The target is the bacterial molybdopterin synthase sulfur carrier subunit.

Target sequence: MVKVKIPHFLRSKGEQEIELEATDIRELIEKLEERIHGVKSIIYDEKGDLNPFINIFVNDEDIRFLEGLDTKLKDGDKILIMPAIAGGDEN

Starting antibody Fv, numbered sequentially along each chain: VH: DVQLQESGPSLVKPSQTLSLTCSVTGDSVGRGLWSWIRKFPGNRLEYMGFVDQIGKTNYNPSLKSRISITRDTSKNQYYLDLNSVTTEDTATYYCANQSFVYWGQGTLVTVSA VL: DIVLTQSPATLSVTPGNSVSLSCRASQSVIGMLHWYQQKSHESPRLLIKYADELVSGIPSRFSGSGSGTDFTLSINSVETEDFGMYFCQQSLSSTVTFGGGTKLEIK

The two are predicted to dock like this:
């Protein structure tokens, strides 16, 4: 089981963490789409690569510095899906 | 605070290469996505492209044969090169960070014979 | 490219009145739509991110709404410092595009 923190613009209300079973990021996104329609259209660009304005972190590491969409996941991993365009308030 | 500042020539002749530098303080150009945007006379904005956290680039297709965006993490700068300019490239050029909250002040580049 | 069409091109308003600015996308951008203000000789200033999220430090008289193809920026009780250009921008495509802008001016 992994914990996935979902950005506000993908939800109807509030912040949400979802627990899912997934062995890599691609599988995570497939299962996420089953719960949140349209998530794949935002996370993937028109070429099927990670949208450059979406960041995905596994245990605080950007998957672009790991194996990208093929990054493997383990039980207890914490996934953060975060929009790049932000108010700059937390940084 | 993150601060960005454009520098480069204010006048470029047609057919030459327009080259600009964005100097960044308060953050690393090796992290996140770093963009170039321009504003034409008449207030039209055009996104030109970016260099991302792993050094990959993405360019506006209208510019792809003429544009190059590069970075130097040791100087904490990133660069715009626009080849074969015409008078239609006269614009104010901005650099901006990943969040689009921090922009440079903009630099007017005029392309004129 | 995703074309963003802003209307009206110019909007004249007396301070204290409320206004709404329109942005329409040529195809759905879901909620990946952002609003900027730009005053003369200044850089663009992000106001609203992701259709309806107010950016920290932006006055609460600004708000955004919409999804898919139709988006609205609302300014409740316009103040004199609000006059200037307003742009929408989409980030669904890796080829980012901006709208043509709406000029907000004093009536």
């Amino acid at each position: 089981m992994v914990k996935v923190k979902i950005p506000h613009f993908l939800r109807s209300k509030g912040e949400q963490e979802i627990e899912l079973e997934a062995t890599d990021i691609r599988e995570l996104i497939e299962k996420l789409e089953e719960r949140i329609h349209g998530v794949k259209s935002i996370i993937y660009d028109e070429k099927g690569d990670l949208n450059p304005f979406i960041n995905i972190f596994v245990n605080d590491e950007d998957i672009r510095f790991l194996e990208g969409l093929d990054t493997k996941l383990k039980d207890g991993d914490k996934i953060l899906i975060m929009p790049a365009i932000a108010g700059g308030d937390e940084n | 605070d993150v601060q960005l500042q454009e520098s480069g020539p204010s006048l470029v002749k047609p057919s030459q290469t327009l080259s600009l530098t964005c100097s960044v303080t308060g953050d690393s150009v090796g992290r996140g996505l770093w963009s170039w945007i321009r504003k034409f006379p008449g207030n039209r904005l055009e996104y030109m492209g970016f260099v991302d956290q792993i050094g990959k680039t993405n360019y506006n297709p209208s510019l792809k044969s003429r544009i190059s965006i590069t970075r130097d993490t040791s100087k904490n700068q990133y660069y715009l090169d626009l080849n074969s300019v015409t008078t239609e490239d006269t614009a104010t050029y901005y650099c901006a960070n990943q969040s689009f909250v921090y922009w440079g002040q903009g630099t007017l580049v005029t392309v004129s014979a | 490219d995703i074309v963003l069409t802003q209307s009206p091109a110019t909007l004249s308003v007396t301070p204290g009145n409320s206004v709404s600015l329109s942005c329409r996308a040529s195809q759905s951008v879901i909620g990946m739509l952002h609003w900027y203000q730009q005053k003369s000789h200044e850089s663009p200033r992000l106001l609203i991110k992701y259709a309806d999220e107010l950016v920290s430090g932006i006055p609460s008289r600004f708000s955004g709404s919409g999804s898919g193809t139709d988006f609205t920026l609302s300014i409740n009780s316009v103040e004199t410092e609000d006059f200037g250009m307003y742009f929408c921008q989409q980030s669904l495509s890796s080829t980012v595009t901006f709208g043509g802008g709406t000029k907000l001016e004093i009536k």

The structures and binding effects described here, however plausible, are computed rather than measured.

## Mutant 1

Should VL Y50V be considered a gain-of-binding variant? Yes, it is predicted to gain binding, and it becomes the parent sequence. In CDR-L2, tyrosine lies against target F9, P83 and I85 and hydrogen-bonds to the I85 backbone. Valine gives up I85, keeps F9 and P83, and adds H8. Contacts shift elsewhere too, so the local exchange does not clearly explain the gain.

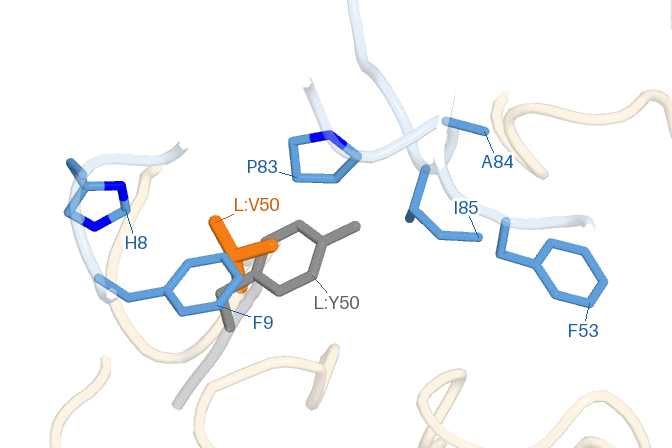
VL Y50V near target H8, F9, P83 and I85, with the old side chain gray, the new one orange and target residues blue. Each close-up shows one of several predicted models, with close polar atoms joined by dashes; the description keeps to bonds found in a majority of the models.

## Mutant 2

Is VL I30E worth pursuing? No, it is predicted to bind worse. This CDR-L1 isoleucine touches target F9 and I42. Glutamate keeps I42 and hydrogen-bonds to S41 but loses F9. A charge probably suits this greasy patch poorly.

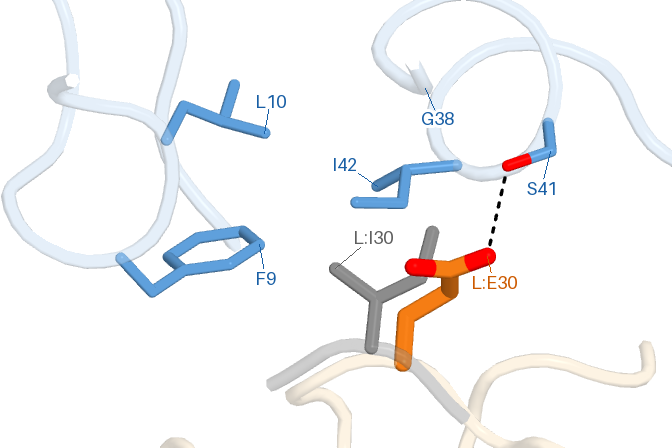
VL I30E beside target F9, S41 and I42.

## Mutant 3

Is VH F100Y likely to hurt the interaction? Yes, the prediction is that it does. Phenylalanine in CDR-H3 contacts target F53 and I85, whereas tyrosine retains only I85. The added hydroxyl may be hard to accommodate among nonpolar side chains.

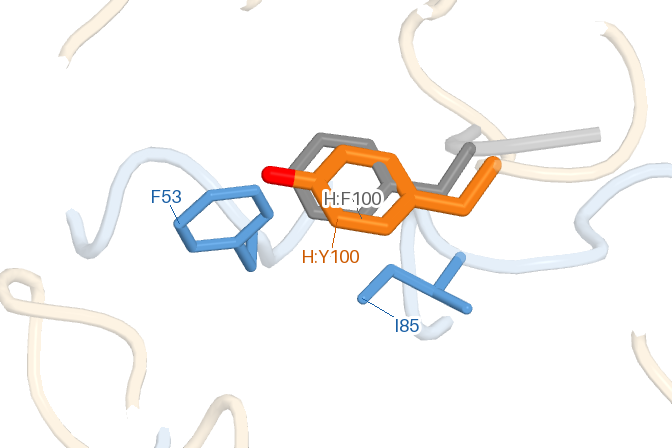
VH F100Y with target F53 and I85.

## Mutant 4

Would VL L92G bind any differently from the parent sequence? Yes, far more weakly in the model. The CDR-L3 leucine rests against target I42 while its backbone hydrogen-bonds to N51. Glycine scarcely reaches either, so it probably both removes hydrophobic contact and loosens the loop.

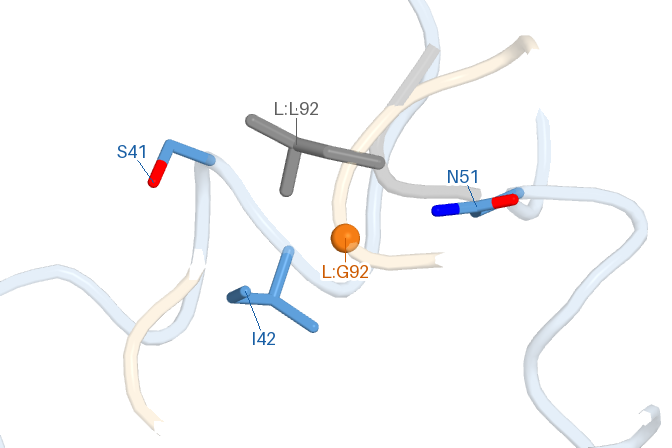
VL L92G near target I42 and N51.

## Mutant 5

Is binding gained or reduced with VH Q98E + VL I30Y + VL S91T? Predicted binding is gained, making this the parent sequence. VL Y30 trades target F9 for G38 and S41, hydrogen-bonding to S41 and keeping I42. In CDR-H3, VH E98 retains the hydrogen bond to target N55 and contact with A84, but not the bond to the P52 backbone. In CDR-L3, VL T91 stays against target F53 but loses a backbone bond to N51. No substitution can be credited alone.

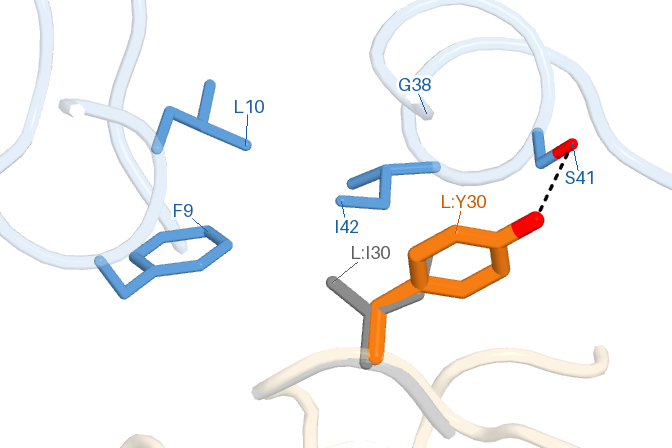
VL I30Y among target F9, G38, S41 and I42.

## Mutant 6

Is VH L33I + VH F50M + VL L92F a stronger binder, a weaker one or unchanged? A weaker one, by prediction. VH L33 in CDR-H1 and VH F50 in CDR-H2 each touch target P52 and F53, but isoleucine keeps only F53 and methionine only P52. VL F92 preserves leucine's contacts and adds target S41. Thinner coverage of P52 and F53 is a plausible cause.

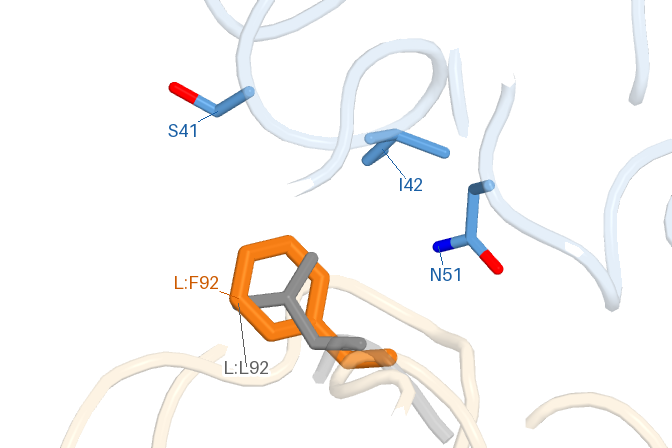
VL L92F beside target S41, I42 and N51.

## Mutant 7

Should VL V50Y count as a gain-of-binding variant? No, computed binding is neutral, and the parent sequence stays. Tyrosine keeps target F9 and P83 and recovers I85, including the backbone hydrogen bond. Valine's earlier advantage therefore seems to depend on the surrounding sequence.

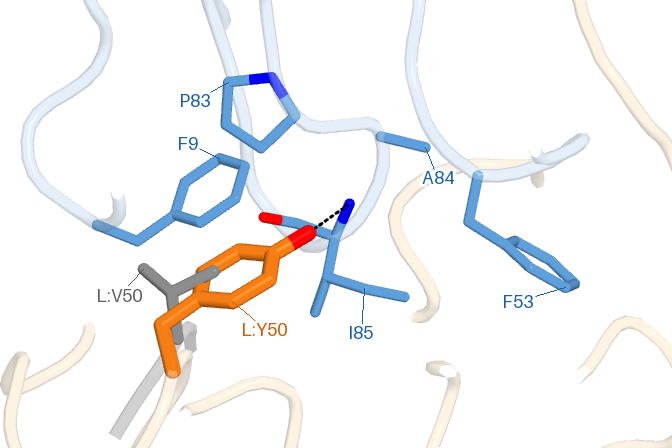
VL V50Y with target F9, P83 and I85.

## Mutant 8

Is VL G31V + VL V50Y worth pursuing? Yes, it is predicted to bind better, and it becomes the parent sequence. Tyrosine again adds target I85. In CDR-L1, glycine makes no lasting contact, while valine meets target F9. Since VL V50Y alone is neutral, the gain points to VL G31V, at least alongside tyrosine, probably through fuller burial of the F9 ring.

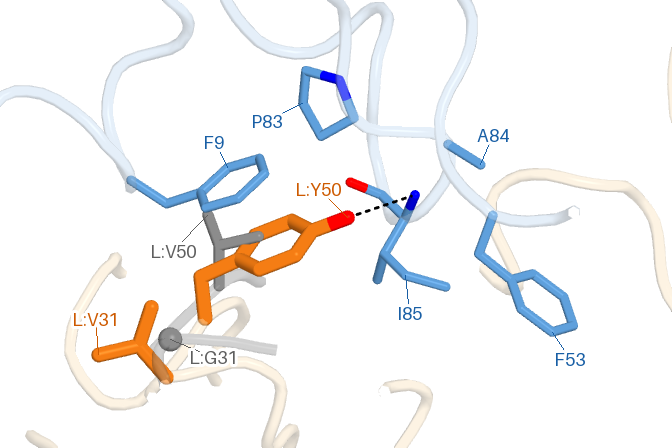
VL G31V + VL V50Y around target F9, P83 and I85.

## Mutant 9

Is VH F100L + VL S93T + VL S94L likely to hurt the interaction? Yes, it is expected to. VH L100 holds target I85 but loses F53. Both CDR-L3 serines hydrogen-bond to target E46, which VL T93 only grazes. VL L94 keeps P52 and the backbone bond to E46 and spreads over D45 to K47, but has no hydroxyl to offer. Either the lost ring or the lost polar contacts could be responsible.

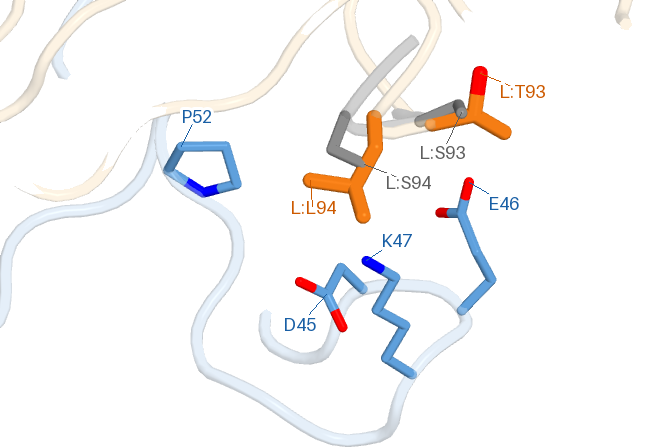
VL S93T + VL S94L near target D45, E46, K47 and P52.

## Mutant 10

Would VL S93G + VL V96A bind any differently? Essentially no differently in the model, so neither substitution is kept. Glycine drops the hydrogen bond to target E46, while alanine, also in CDR-L3, still reaches target F53 as valine does. The VL S93 bond appears dispensable.

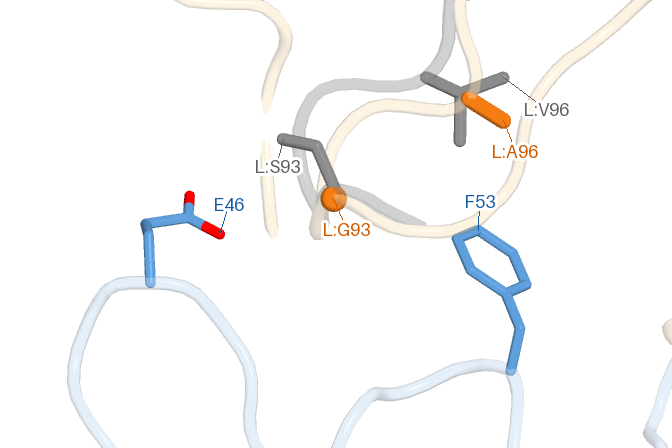
VL S93G + VL V96A with target E46 and F53.

## Mutant 11

Is binding gained or reduced with VH L33Y + VL S56G? It is predicted to be greatly reduced. VH Y33 keeps target P52 and hydrogen-bonds to R64 but leaves F53, while VH Q53 and VH I54 in CDR-H2 lose R64. VL position 56, in CDR-L2, only brushes target D89 before and after. The bulky tyrosine is the likelier cause, though it is not tested alone.

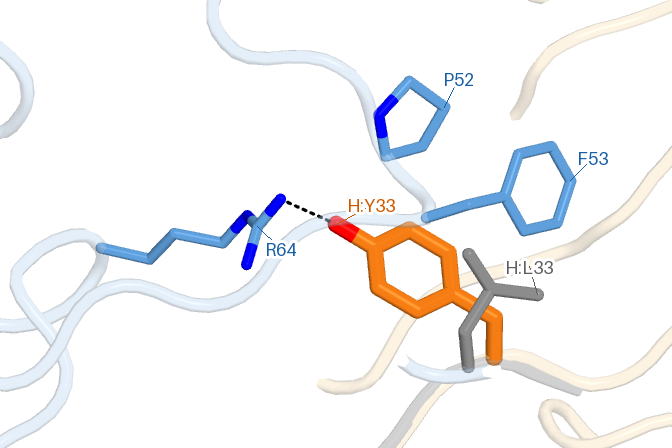
VH L33Y near target P52, F53 and R64.

## Mutant 12

Is VL S56F stronger, weaker or unchanged? Predicted binding is unchanged, and the parent sequence stands. The serine's faint contact with target D89 becomes a backbone hydrogen bond, but the ring finds no partner. This position seems peripheral.

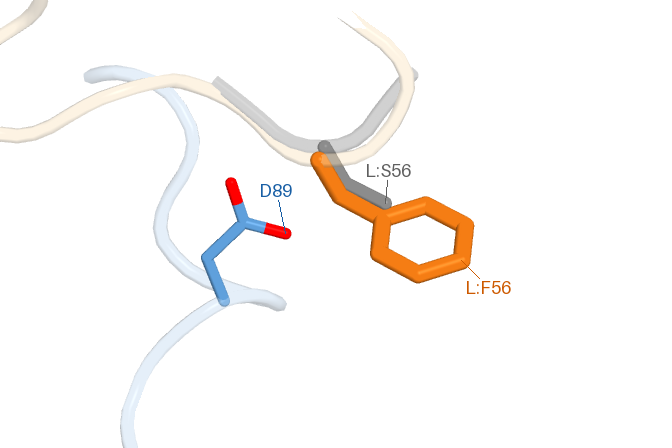
VL S56F beside target D89.

## Mutant 13

Should VL Y30V + VL L92I + VL T95N be considered a gain-of-binding variant? No, modelled binding is neutral, and it is not adopted. VL V30 gives up target G38 and S41 but keeps I42. VL I92 reproduces leucine's contacts, and position 95 in CDR-L3 remains marginal to target E46. Covering I42 may matter more than bonding to S41.

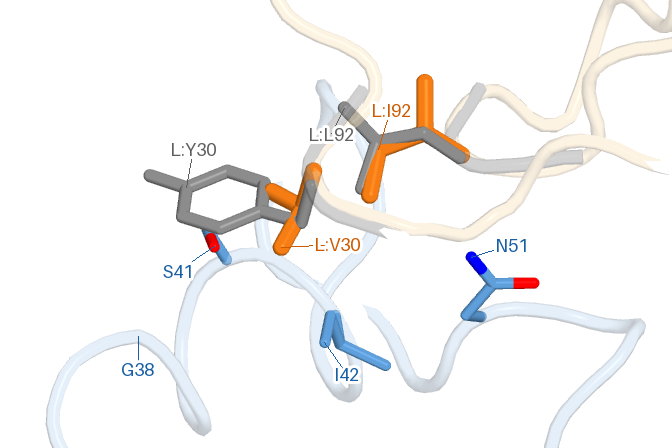
VL Y30V + VL L92I among target G38, S41, I42 and N51.

## Mutant 14

Is VH L33Y + VL Y30F + VL Y50D worth pursuing? No, it is predicted to bind far worse. VH Y33 again exchanges target F53 for R64. VL F30 loses target G38 and the S41 hydrogen bond. VL D50 keeps only target F9, abandoning P83 and I85 and putting a charge on a nonpolar surface. The blame cannot be apportioned, although VH L33Y recurs in a large loss.

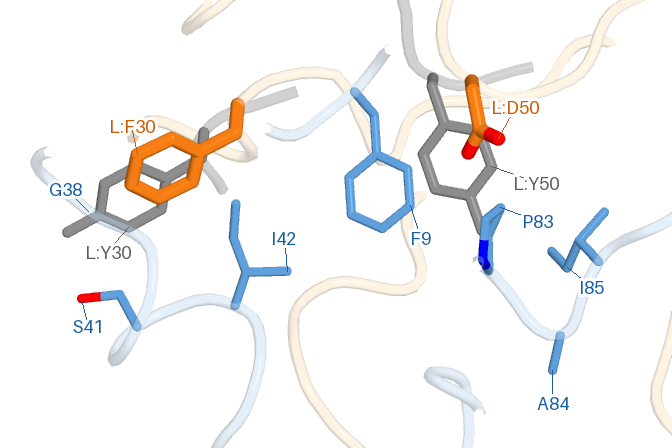
VL Y30F + VL Y50D with target F9, S41, I42, P83 and I85.

## Mutant 15

Is VH I54L + VL Y50I + VL S56N likely to hurt the interaction? Yes, according to the prediction. VH L54 still touches target R64 and F65, but neighboring VH Q53 loses N55 and R64. VL I50 keeps target F9, P83 and I85 without the backbone hydrogen bond, and VL N56 gains a backbone bond to target D89. Since valine at VL 50 does well without the I85 bond, the cause remains uncertain.

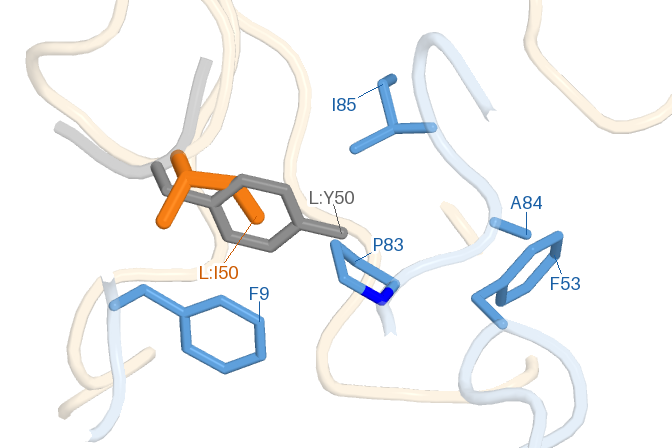
VL Y50I near target F9, P83 and I85.

## Mutant 16

Would VL V55R + VL S94Y bind any differently? Yes, more weakly in the model. In CDR-L2, arginine remains as marginal to target D89 as valine. VL Y94 keeps target P52 and spreads across D45 to K47, but forfeits serine's hydrogen bonding to E46. As with leucine here, broader contact may not replace a small, well-placed hydroxyl.

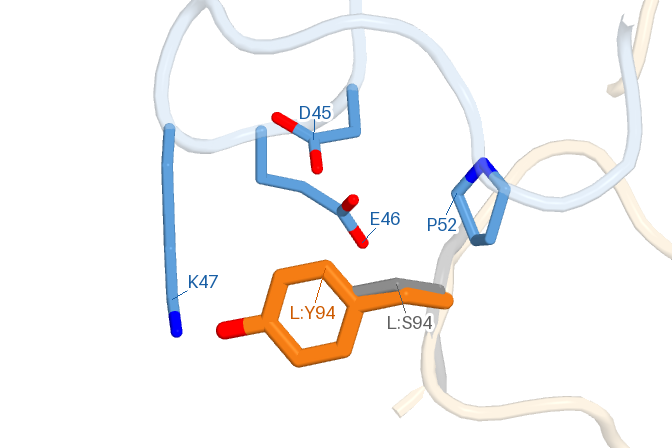
VL S94Y beside target D45, E46, K47 and P52.

## What the target wants

The best design is mutant 8, which carries VH Q98E + VL I30Y + VL G31V + VL S91T and is predicted to bind far better than the start.

Final sequence: VH: DVQLQESGPSLVKPSQTLSLTCSVTGDSVGRGLWSWIRKFPGNRLEYMGFVDQIGKTNYNPSLKSRISITRDTSKNQYYLDLNSVTTEDTATYYCANESFVYWGQGTLVTVSA VL: DIVLTQSPATLSVTPGNSVSLSCRASQSVYVMLHWYQQKSHESPRLLIKYADELVSGIPSRFSGSGSGTDFTLSINSVETEDFGMYFCQQTLSSTVTFGGGTKLEIK

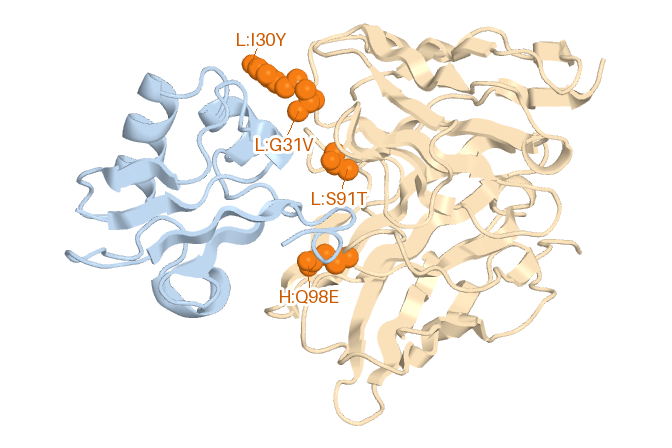
The final complex, with the target pale blue, the binder pale orange and side chains that differ from the start as orange spheres.

The predictions favor nonpolar coverage of the target's hydrophobic patches. Target P52, F53 and I85 are well served by VH L33, VH F50 and VH F100. Target F9 favors valine at VL 31, with tyrosine or, in some backgrounds, valine at VL 50. Target I42 suits leucine or isoleucine at VL 92 and an uncharged residue such as tyrosine or valine at VL 30. Around these patches, the favored design places VL S94 against target E46, VH E98 and VH Q53 against N55, and VH I54 against R64 and F65.

The predictions argue against glutamate at VL 30, glycine at VL 92 and tyrosine at VH 100. From combined substitutions only, they also discourage tyrosine at VH 33, aspartate at VL 50 and bulky residues at VL 94. Extra contacts alone bring no assured gain, and the designs predicted to bind best keep the hydrophobic patches covered.